A tryptophan in a loop of the IS3 family transposase ISWsu1 marked the target site, and side chains from the first two helices of a 63-residue minibinder gathered around it. All structures and outcomes described here were computed, and none was tested in the laboratory.

Target sequence: MKQEHSISERQACESVGLARSTAQYRKTPPDDTPIIQALEQLTQKHPAIGVWQCHHRMRLMGHQWNFKRVYRVYTGLGLNIRRRAKKRLPARVKQALFRPEGPDQVYSIDFMHDSLWDGRTYRLLNVIDDYNREVLAIEVDTSLPALRVIRVLERIKAVRPLPKMIRVDNGPEFISAKLDHWCREHGITLTYIQPGKPTQNAYIERLNGSIRRELLSAYVFRTLSEVREKADEWMTDYNHHRPHKALGYWPPAPIQP

Starting binder: NLEDERVVIEGLKVAKQARLRPGVDMDVANRAQKYMHQLLRSTDPAEKERLKAIIRDLMARLQ

Predicted starting complex, target first:
């Protein structure tokens, strides 16, 4: 049946050439089945995925469906009910947004917290390269003191150069003399972002929002091991497959052929 | 106990998604989670049924 599809396409149009206008009313409406199947695959793998990301991932897969058609099918399946984040970015403000010239020049670090299904709390330490928004680490534990932050940075150091600058918020529980000393020993300027200055950490704020929506709020976790497993899966997908407008709709670290 | 765990898992999913929506009453979401944790710790069947009813009502108010 499907193998004769190409033949019937032209036959149907040519056979009813006289009734082309009438055939337009009787010709099959656009077949949304392939879009539905692609959306089902994407939402099964990414329960909180939005329509913009669906569209551009489909483009990276080689599909040519325009955004309007994808949006119509997406909303027709009710997928938009799962996701309604209306957080405005602050107005472009007075502070200069530092824009690195290349990778491994500026990292941003921030902490998040959540709880397991039974109320036990845990924290995430997120490290992002401000240049291309690549996630370098998502460290999960019940406590993430400065020595643990240093261990994460040492792990990064093992596979890539350390940056010239690290930006952190100024939460006192996450910042210590040990971290400051370690950064100075390695020629790193540790810069504290003032509270309420969202443009200074816009990249990591966007990352935290995506992690909250797509990882932490998309699942209920019973153990830290489950959190770590899903975080590793999320980070891999984010770095290698997630499109970014600022990167020309490429992921931060495309898998090279 | 498996039923209670399923109630908590499904309720937590609803509460987590609700927190992402604007205009959500955060007190309702917080109370629902508190009662869900109480349900997990309860050993009294009458208390469990009362907690399930409270949780169901709070979850309906989140949706």
């Amino acid at each position: 049946m499907k193998q004769e599809h190409s033949i019937s396409e032209r036959q149907a149009c040519e056979s009813v050439g006289l009734a082309r206008s009438t055939a337009q009313y009787r010709k099959t409406p656009p077949d949304d089945t392939p879009i539905i199947q692609a959306l089902e695959q994407l939402t099964q793998k990414h329960p909180a995925i939005g329509v913009w990301q669906c569209h551009h991932r489909m483009r990276l897969m080689g599909h040519q469906w325009n955004f309007k058609r994808v949006y119509r099918v997406y909303t027709g399946l009710g997928l938009n009910i799962r996701r309604r984040a209306k957080k405005r970015l602050p107005a472009r403000v007075k502070q200069a947004l530092f824009r690195p010239e290349g990778p491994d020049q500026v990292y941003s670090i921030d902490f998040m917290h959540d709880s397991l299904w039974d109320g036990r709390t845990y924290r995430l330490l997120n490290v992002i390269d401000d240049y291309n928004r690549e996630v370098l680490a998502i460290e999960v534990d019940t406590s993430l003191p400065a020595l643990r932050v240093i261990r994460v940075l040492e792990r990064i150091k093992a596979v890539r150069p350390l940056p010239k600058m690290i930006r952190v918020d100024n939460g006192p529980e996450f910042i210590s003399a040990k971290l400051d000393h370690w950064c100075r020993e390695h020629g790193i300027t540790l810069t504290y972002i003032q509270p309420g200055k969202p443009t200074q950490n816009a990249y990591i704020e966007r990352l935290n929002g995506s992690i909250r929506r797509e990882l932490l709020s998309a699942y209920v976790f019973r153990t830290l091991s489950e959190v770590r497993e899903k975080a590793d899966e999320w980070m891999t997908d984010y770095n290698h497959h997630r499109p970014h407008k600022a990167l020309g709709y490429w992921p931060p670290a495309p898998i090279q052929p | 106990n498996l039923e209670d765990e399923r109630v908590v898992i499904e309720g937590l999913k609803v509460a987590k998604q609700a927190r992402l929506r604007p205009g959500v009453d955060m007190d309702v979401a917080n109370r629902a989670q508190k009662y869900m944790h109480q349900l997990l710790r309860s050993t009294d069947p009458a208390e469990k049924e009362r907690l399930k009813a409270i949780i169901r009502d709070l979850m309906a108010r989140l949706q």

The site combined the loop bearing that tryptophan, target W117, with a second stretch running from target R212 to R222. Each mutant of the binder was compared with the working design, the best sequence up to that point.

The first mutant combined L12M and K16E in helix 1. Binder L12 had packed on target W117 and V220, while K16 had lain against target S217 and hydrogen-bonded to the backbone of L216 and Y219. The mutant was predicted to bind far worse and could not be placed reliably. Glutamate cannot donate hydrogen bonds to backbone carbonyls as lysine does, a plausible cause, although the two edits were not separated.

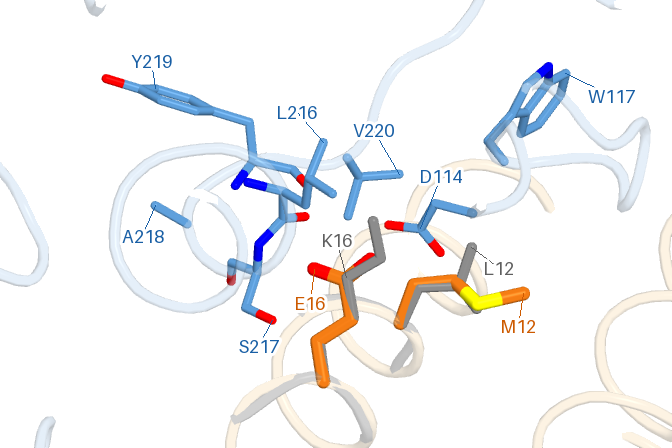
Binder edits K16E and L12M laid onto the earlier pose, with old side chains gray, new ones orange and target residues, including W117, L216, Y219 and V220, blue. Dashes in these pictures mark polar contacts in a single prediction; the text follows the consensus of the predictions, so the two can differ.

K16R exchanged the same lysine, with its bonds to the target backbone, for another positive residue. Predicted binding was worse, and the binder's position was uncertain. Charge alone thus seemed insufficient, perhaps because arginine's broad guanidinium group fitted poorly where a compact amine had sat.

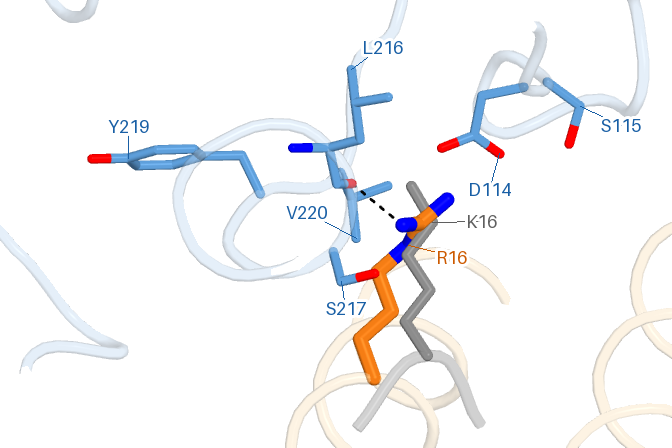
Binder edit K16R near target D114, L216, S217 and Y219.

In helix 2, L40Y replaced a leucine that rested on target W117 and D118. This mutant was predicted to bind worse. The tyrosine touched the same residues and found no new partner, suggesting that its ring added bulk that the loop did not readily accommodate.

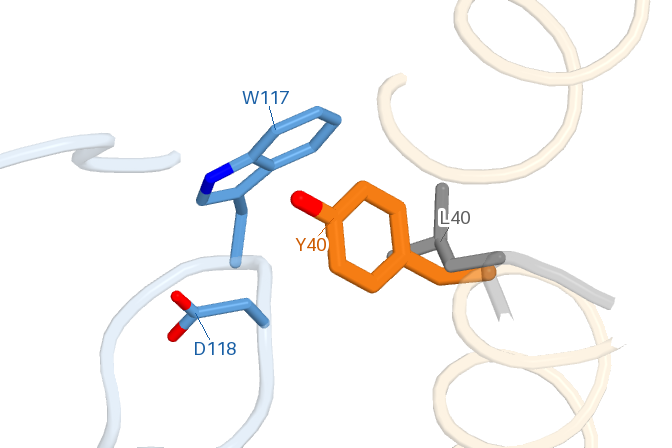
Binder edit L40Y beside target W117 and D118.

The next mutant paired L40F, at that same contact, with R21E, at a binder loop residue that only grazed target R84. It was predicted to bind worse and gave no dependable pose. Crowding by the aromatic ring may have contributed, but so may the charge reversal.

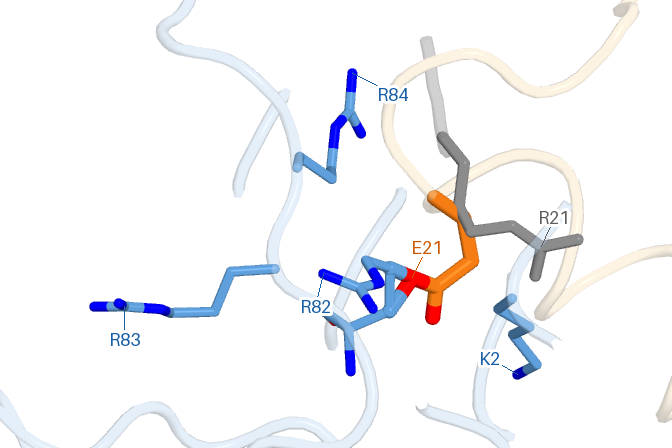
Binder edit R21E near target R82, R83 and R84.

L40Q put a polar amide in place of the leucine lying on target W117 and D118. The prediction was for worse binding, with no clear placement on the target. Glutamine takes up about as much room as leucine and probably offered a poorer nonpolar surface to the tryptophan.

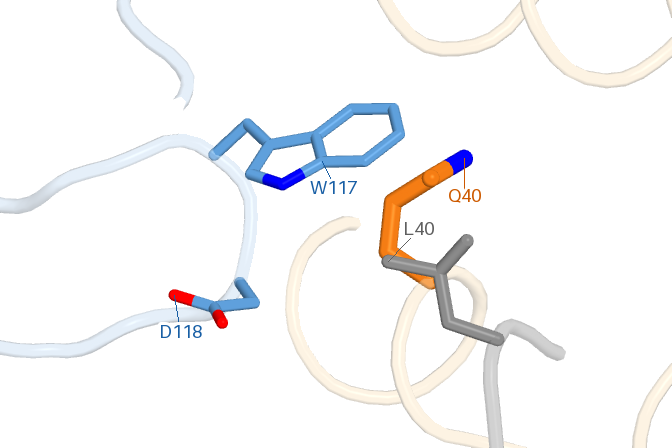
Binder edit L40Q with target W117 and D118.

H37Y altered a helix 2 histidine that hydrogen-bonded to the backbone of target W117 and packed against D118 and G119. The mutant was predicted to bind worse. Tyrosine kept the packing but lost the hydrogen bond, probably because its hydroxyl lies farther out than the ring nitrogens of histidine.

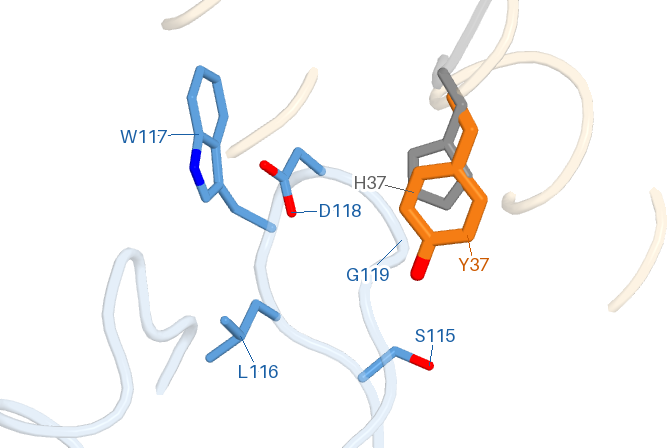
Binder edit H37Y beside target W117, D118 and G119.

K16Y placed an aromatic ring where the binder's lysine had reached the backbone of target L216 and Y219. Binding was predicted to be far worse, and no trustworthy pose emerged. A rigid, uncharged ring presumably could not stand in for an amine on a flexible chain.

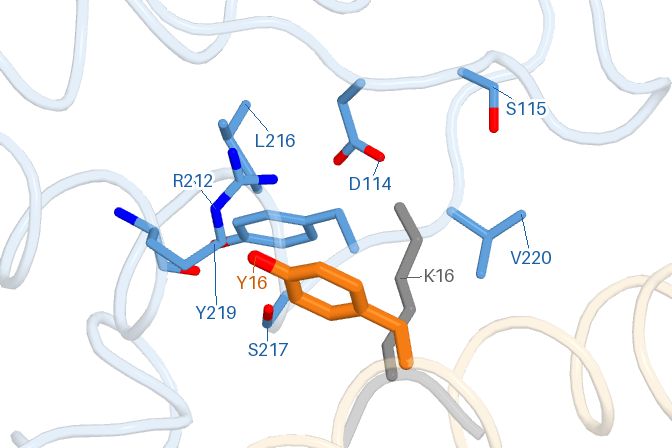
Binder edit K16Y laid onto the earlier pose, near target D114, L216, S217 and Y219.

Q17N shortened a helix 1 glutamine that made only glancing contact with target R82 and A218. It was predicted to bind worse, and the complex was poorly defined. Such light contacts did not explain the result, though asparagine's weaker preference for helices may have mattered.

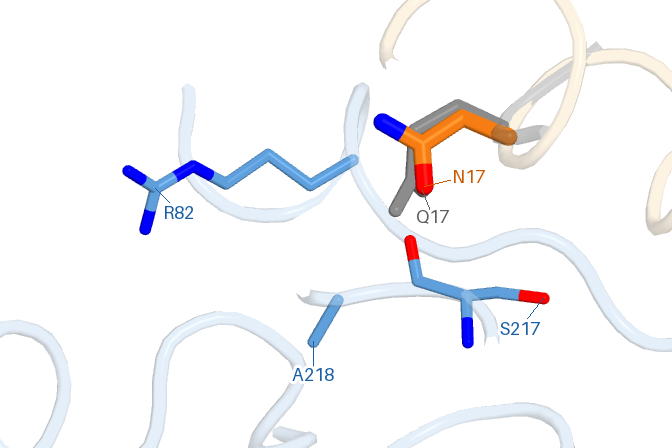
Binder edit Q17N laid onto the earlier pose, near target R82, S217 and A218.

L12I and Q17Y together changed the leucine on target W117 and V220 and the glutamine at the edge of the site. This pair was predicted to bind far worse, leaving no reliable contacts to inspect. Isoleucine branches close to the helix backbone and tyrosine adds bulk, so either could have disturbed the fit of helix 1.

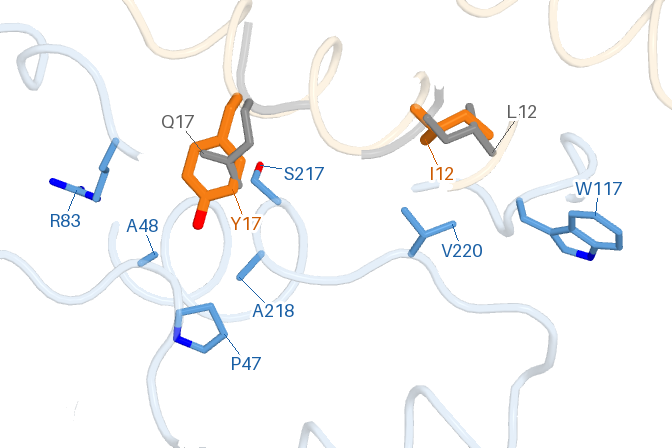
Binder edits L12I and Q17Y with target R83, W117, A218 and V220.

K13L replaced a helix 1 lysine that just brushed target V220. The mutant was predicted to bind better and became the working design. The new leucine packed on target A218, Y219 and V220, and binder L20 gained a contact with target S217. A nonpolar side chain probably covered this largely hydrophobic stretch more favorably than one whose charged tip needed water.

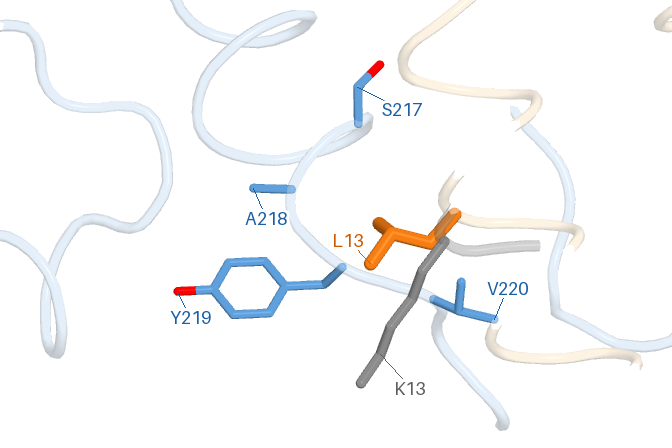
Binder edit K13L beside target A218, Y219 and V220.

On that background, L40A trimmed the leucine against target W117 and D118 to a methyl group. Better binding was predicted, and the edit was carried forward. Alanine still touched both target residues. Taken with the tyrosine, phenylalanine and glutamine mutants, this suggested that space was limited and that a small side chain let helix 2 sit more comfortably against the loop.

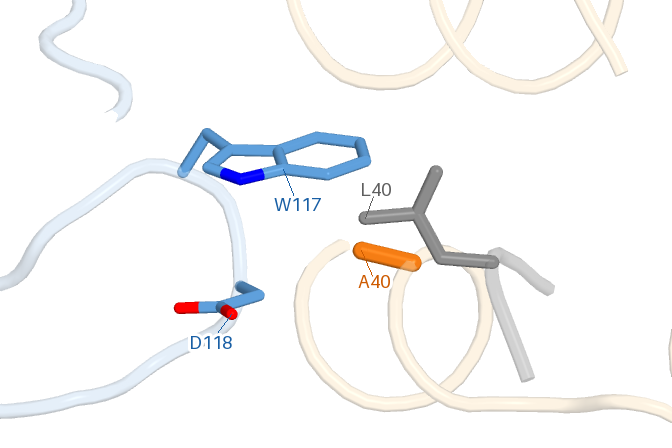
Binder edit L40A next to target W117 and D118.

L20D introduced a negative charge at a helix 1 position that had packed on target R213 and S217. The mutant was predicted to bind worse. Aspartate instead formed a salt bridge with target R83, and the binder backbone at positions 20 and 21 hydrogen-bonded to target R84. These polar contacts apparently did not repay the loss of leucine's packing, perhaps because water competes for such groups.

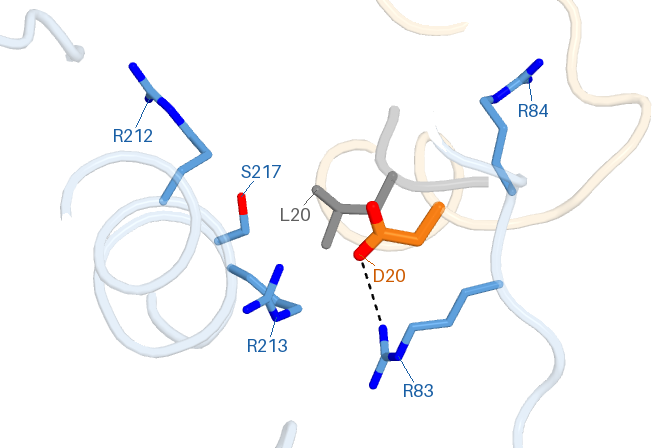
Binder edit L20D among target R83, R84, R213 and S217.

M36S in helix 2 and D57E in helix 3 changed residues that had no consistent contact with the target. The double mutant was predicted to bind better, and both edits entered the working design. Binder S36 lightly touched target W117, while E57 still had no steady partner. Elsewhere, binder I9 lost its packing on target W117, and binder L13 its packing on target A218. The contacts did not account for the gain, and neither edit could be credited alone.

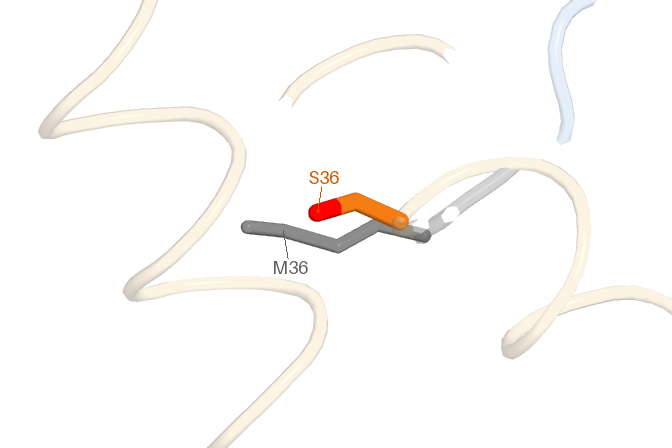
Binder edit M36S, with no target residue near enough to be drawn.

L13I was then combined with H37M. Binder L13 had packed on target Y219 and V220, and H37 had lain against target D118 and G119, by now hydrogen-bonding to the backbone of both W117 and G119. Predicted binding was worse. Both replacements preserved the packing, but methionine made neither hydrogen bond. That loss echoed H37Y and was the likelier cause, although an effect of isoleucine could not be excluded.

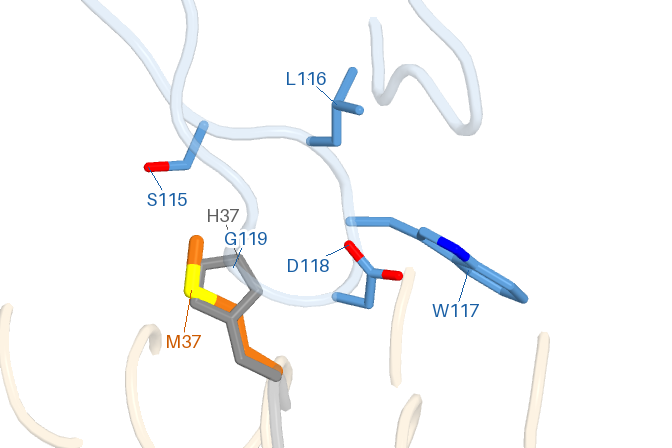
Binder edit H37M beside target W117, D118 and G119.

R41N shortened a helix 2 arginine that leaned on target D118 and hydrogen-bonded to its backbone. The mutant was predicted to bind about as well as the working design, which kept its arginine. Asparagine retained the hydrogen bond without the packing, implying that length and positive charge added little here.

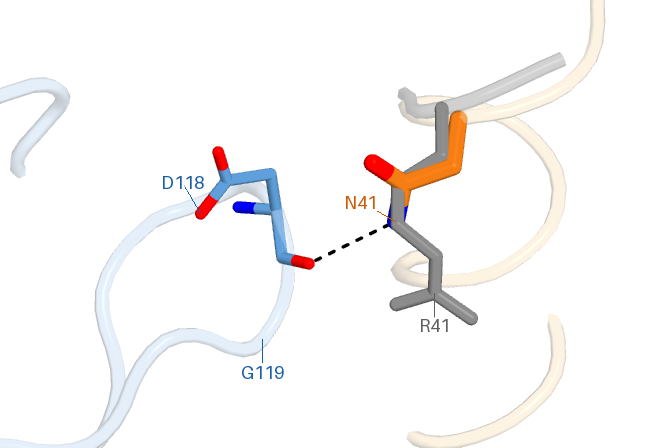
Binder edit R41N near target D118 and G119.

Another mutant joined L12M with K16Q. Binder L12 had rested on target W117 and V220, and K16 at this stage had a salt bridge to target D114 as well as its bonds to the L216 and Y219 backbone. The combination was predicted to bind worse. Methionine kept leucine's partners, glutamine bonded to the backbone of target S217 and Y219, and binder H37 gained a hydrogen bond to target S115. Losing the salt bridge and the L216 bond probably outweighed these additions, though L12M was never tested alone.

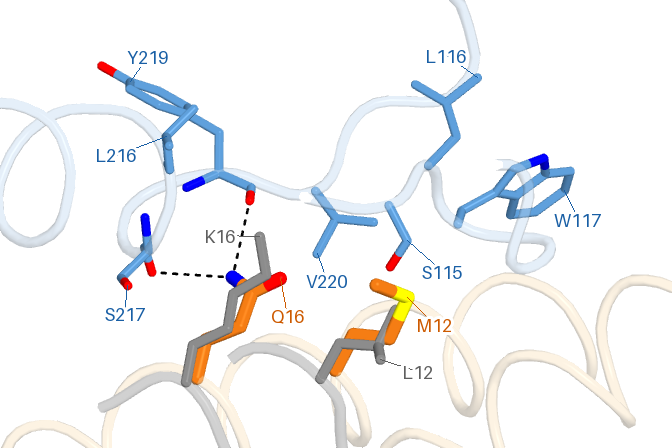
Binder edits K16Q and L12M with target W117, L216, S217, Y219 and V220.

I9V removed one carbon from a helix 1 isoleucine that lay on target V220. Predicted binding was essentially unchanged, and the edit was not kept. Valine reached the same residue, so the extra carbon appeared dispensable.

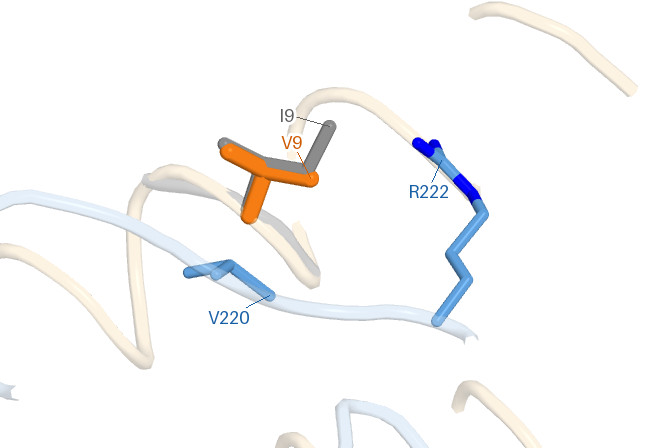
Binder edit I9V near target V220 and R222.

The best design of the series carried K13L, M36S, L40A and D57E, and it was predicted to bind far better than the starting binder.

Final binder: NLEDERVVIEGLLVAKQARLRPGVDMDVANRAQKYSHQLARSTDPAEKERLKAIIRELMARLQ

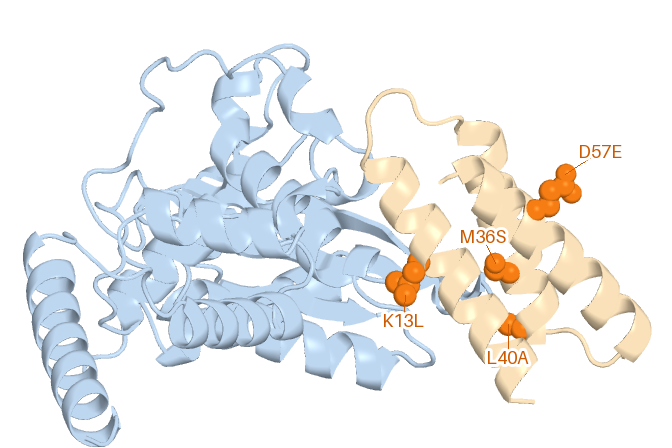
The whole final complex, with the target pale blue, the binder pale orange and the side chains that differ from the start as orange spheres.

Overall, the predictions favored a binder that combined nonpolar packing with hydrogen bonds to the target backbone. On helix 1, I9, L12 and L13 together covered target W117, Y219 and V220, with leucine preferred to lysine at position 13 and valine tolerated at 9. Binder position 16 was best served by lysine, which reached both target D114 and the backbone of L216 and Y219, and position 20 by leucine against target R213. On helix 2, the predictions favored histidine at 37 to bond to the backbone of the target's W117 loop, a small alanine at 40, and a hydrogen-bond donor, arginine or asparagine, at 41. They disfavored replacing binder K16, even with arginine, as well as giving up the hydrogen bonds of H37, shortening Q17 to asparagine, placing aspartate at 20, or putting a bulky or polar side chain at 40.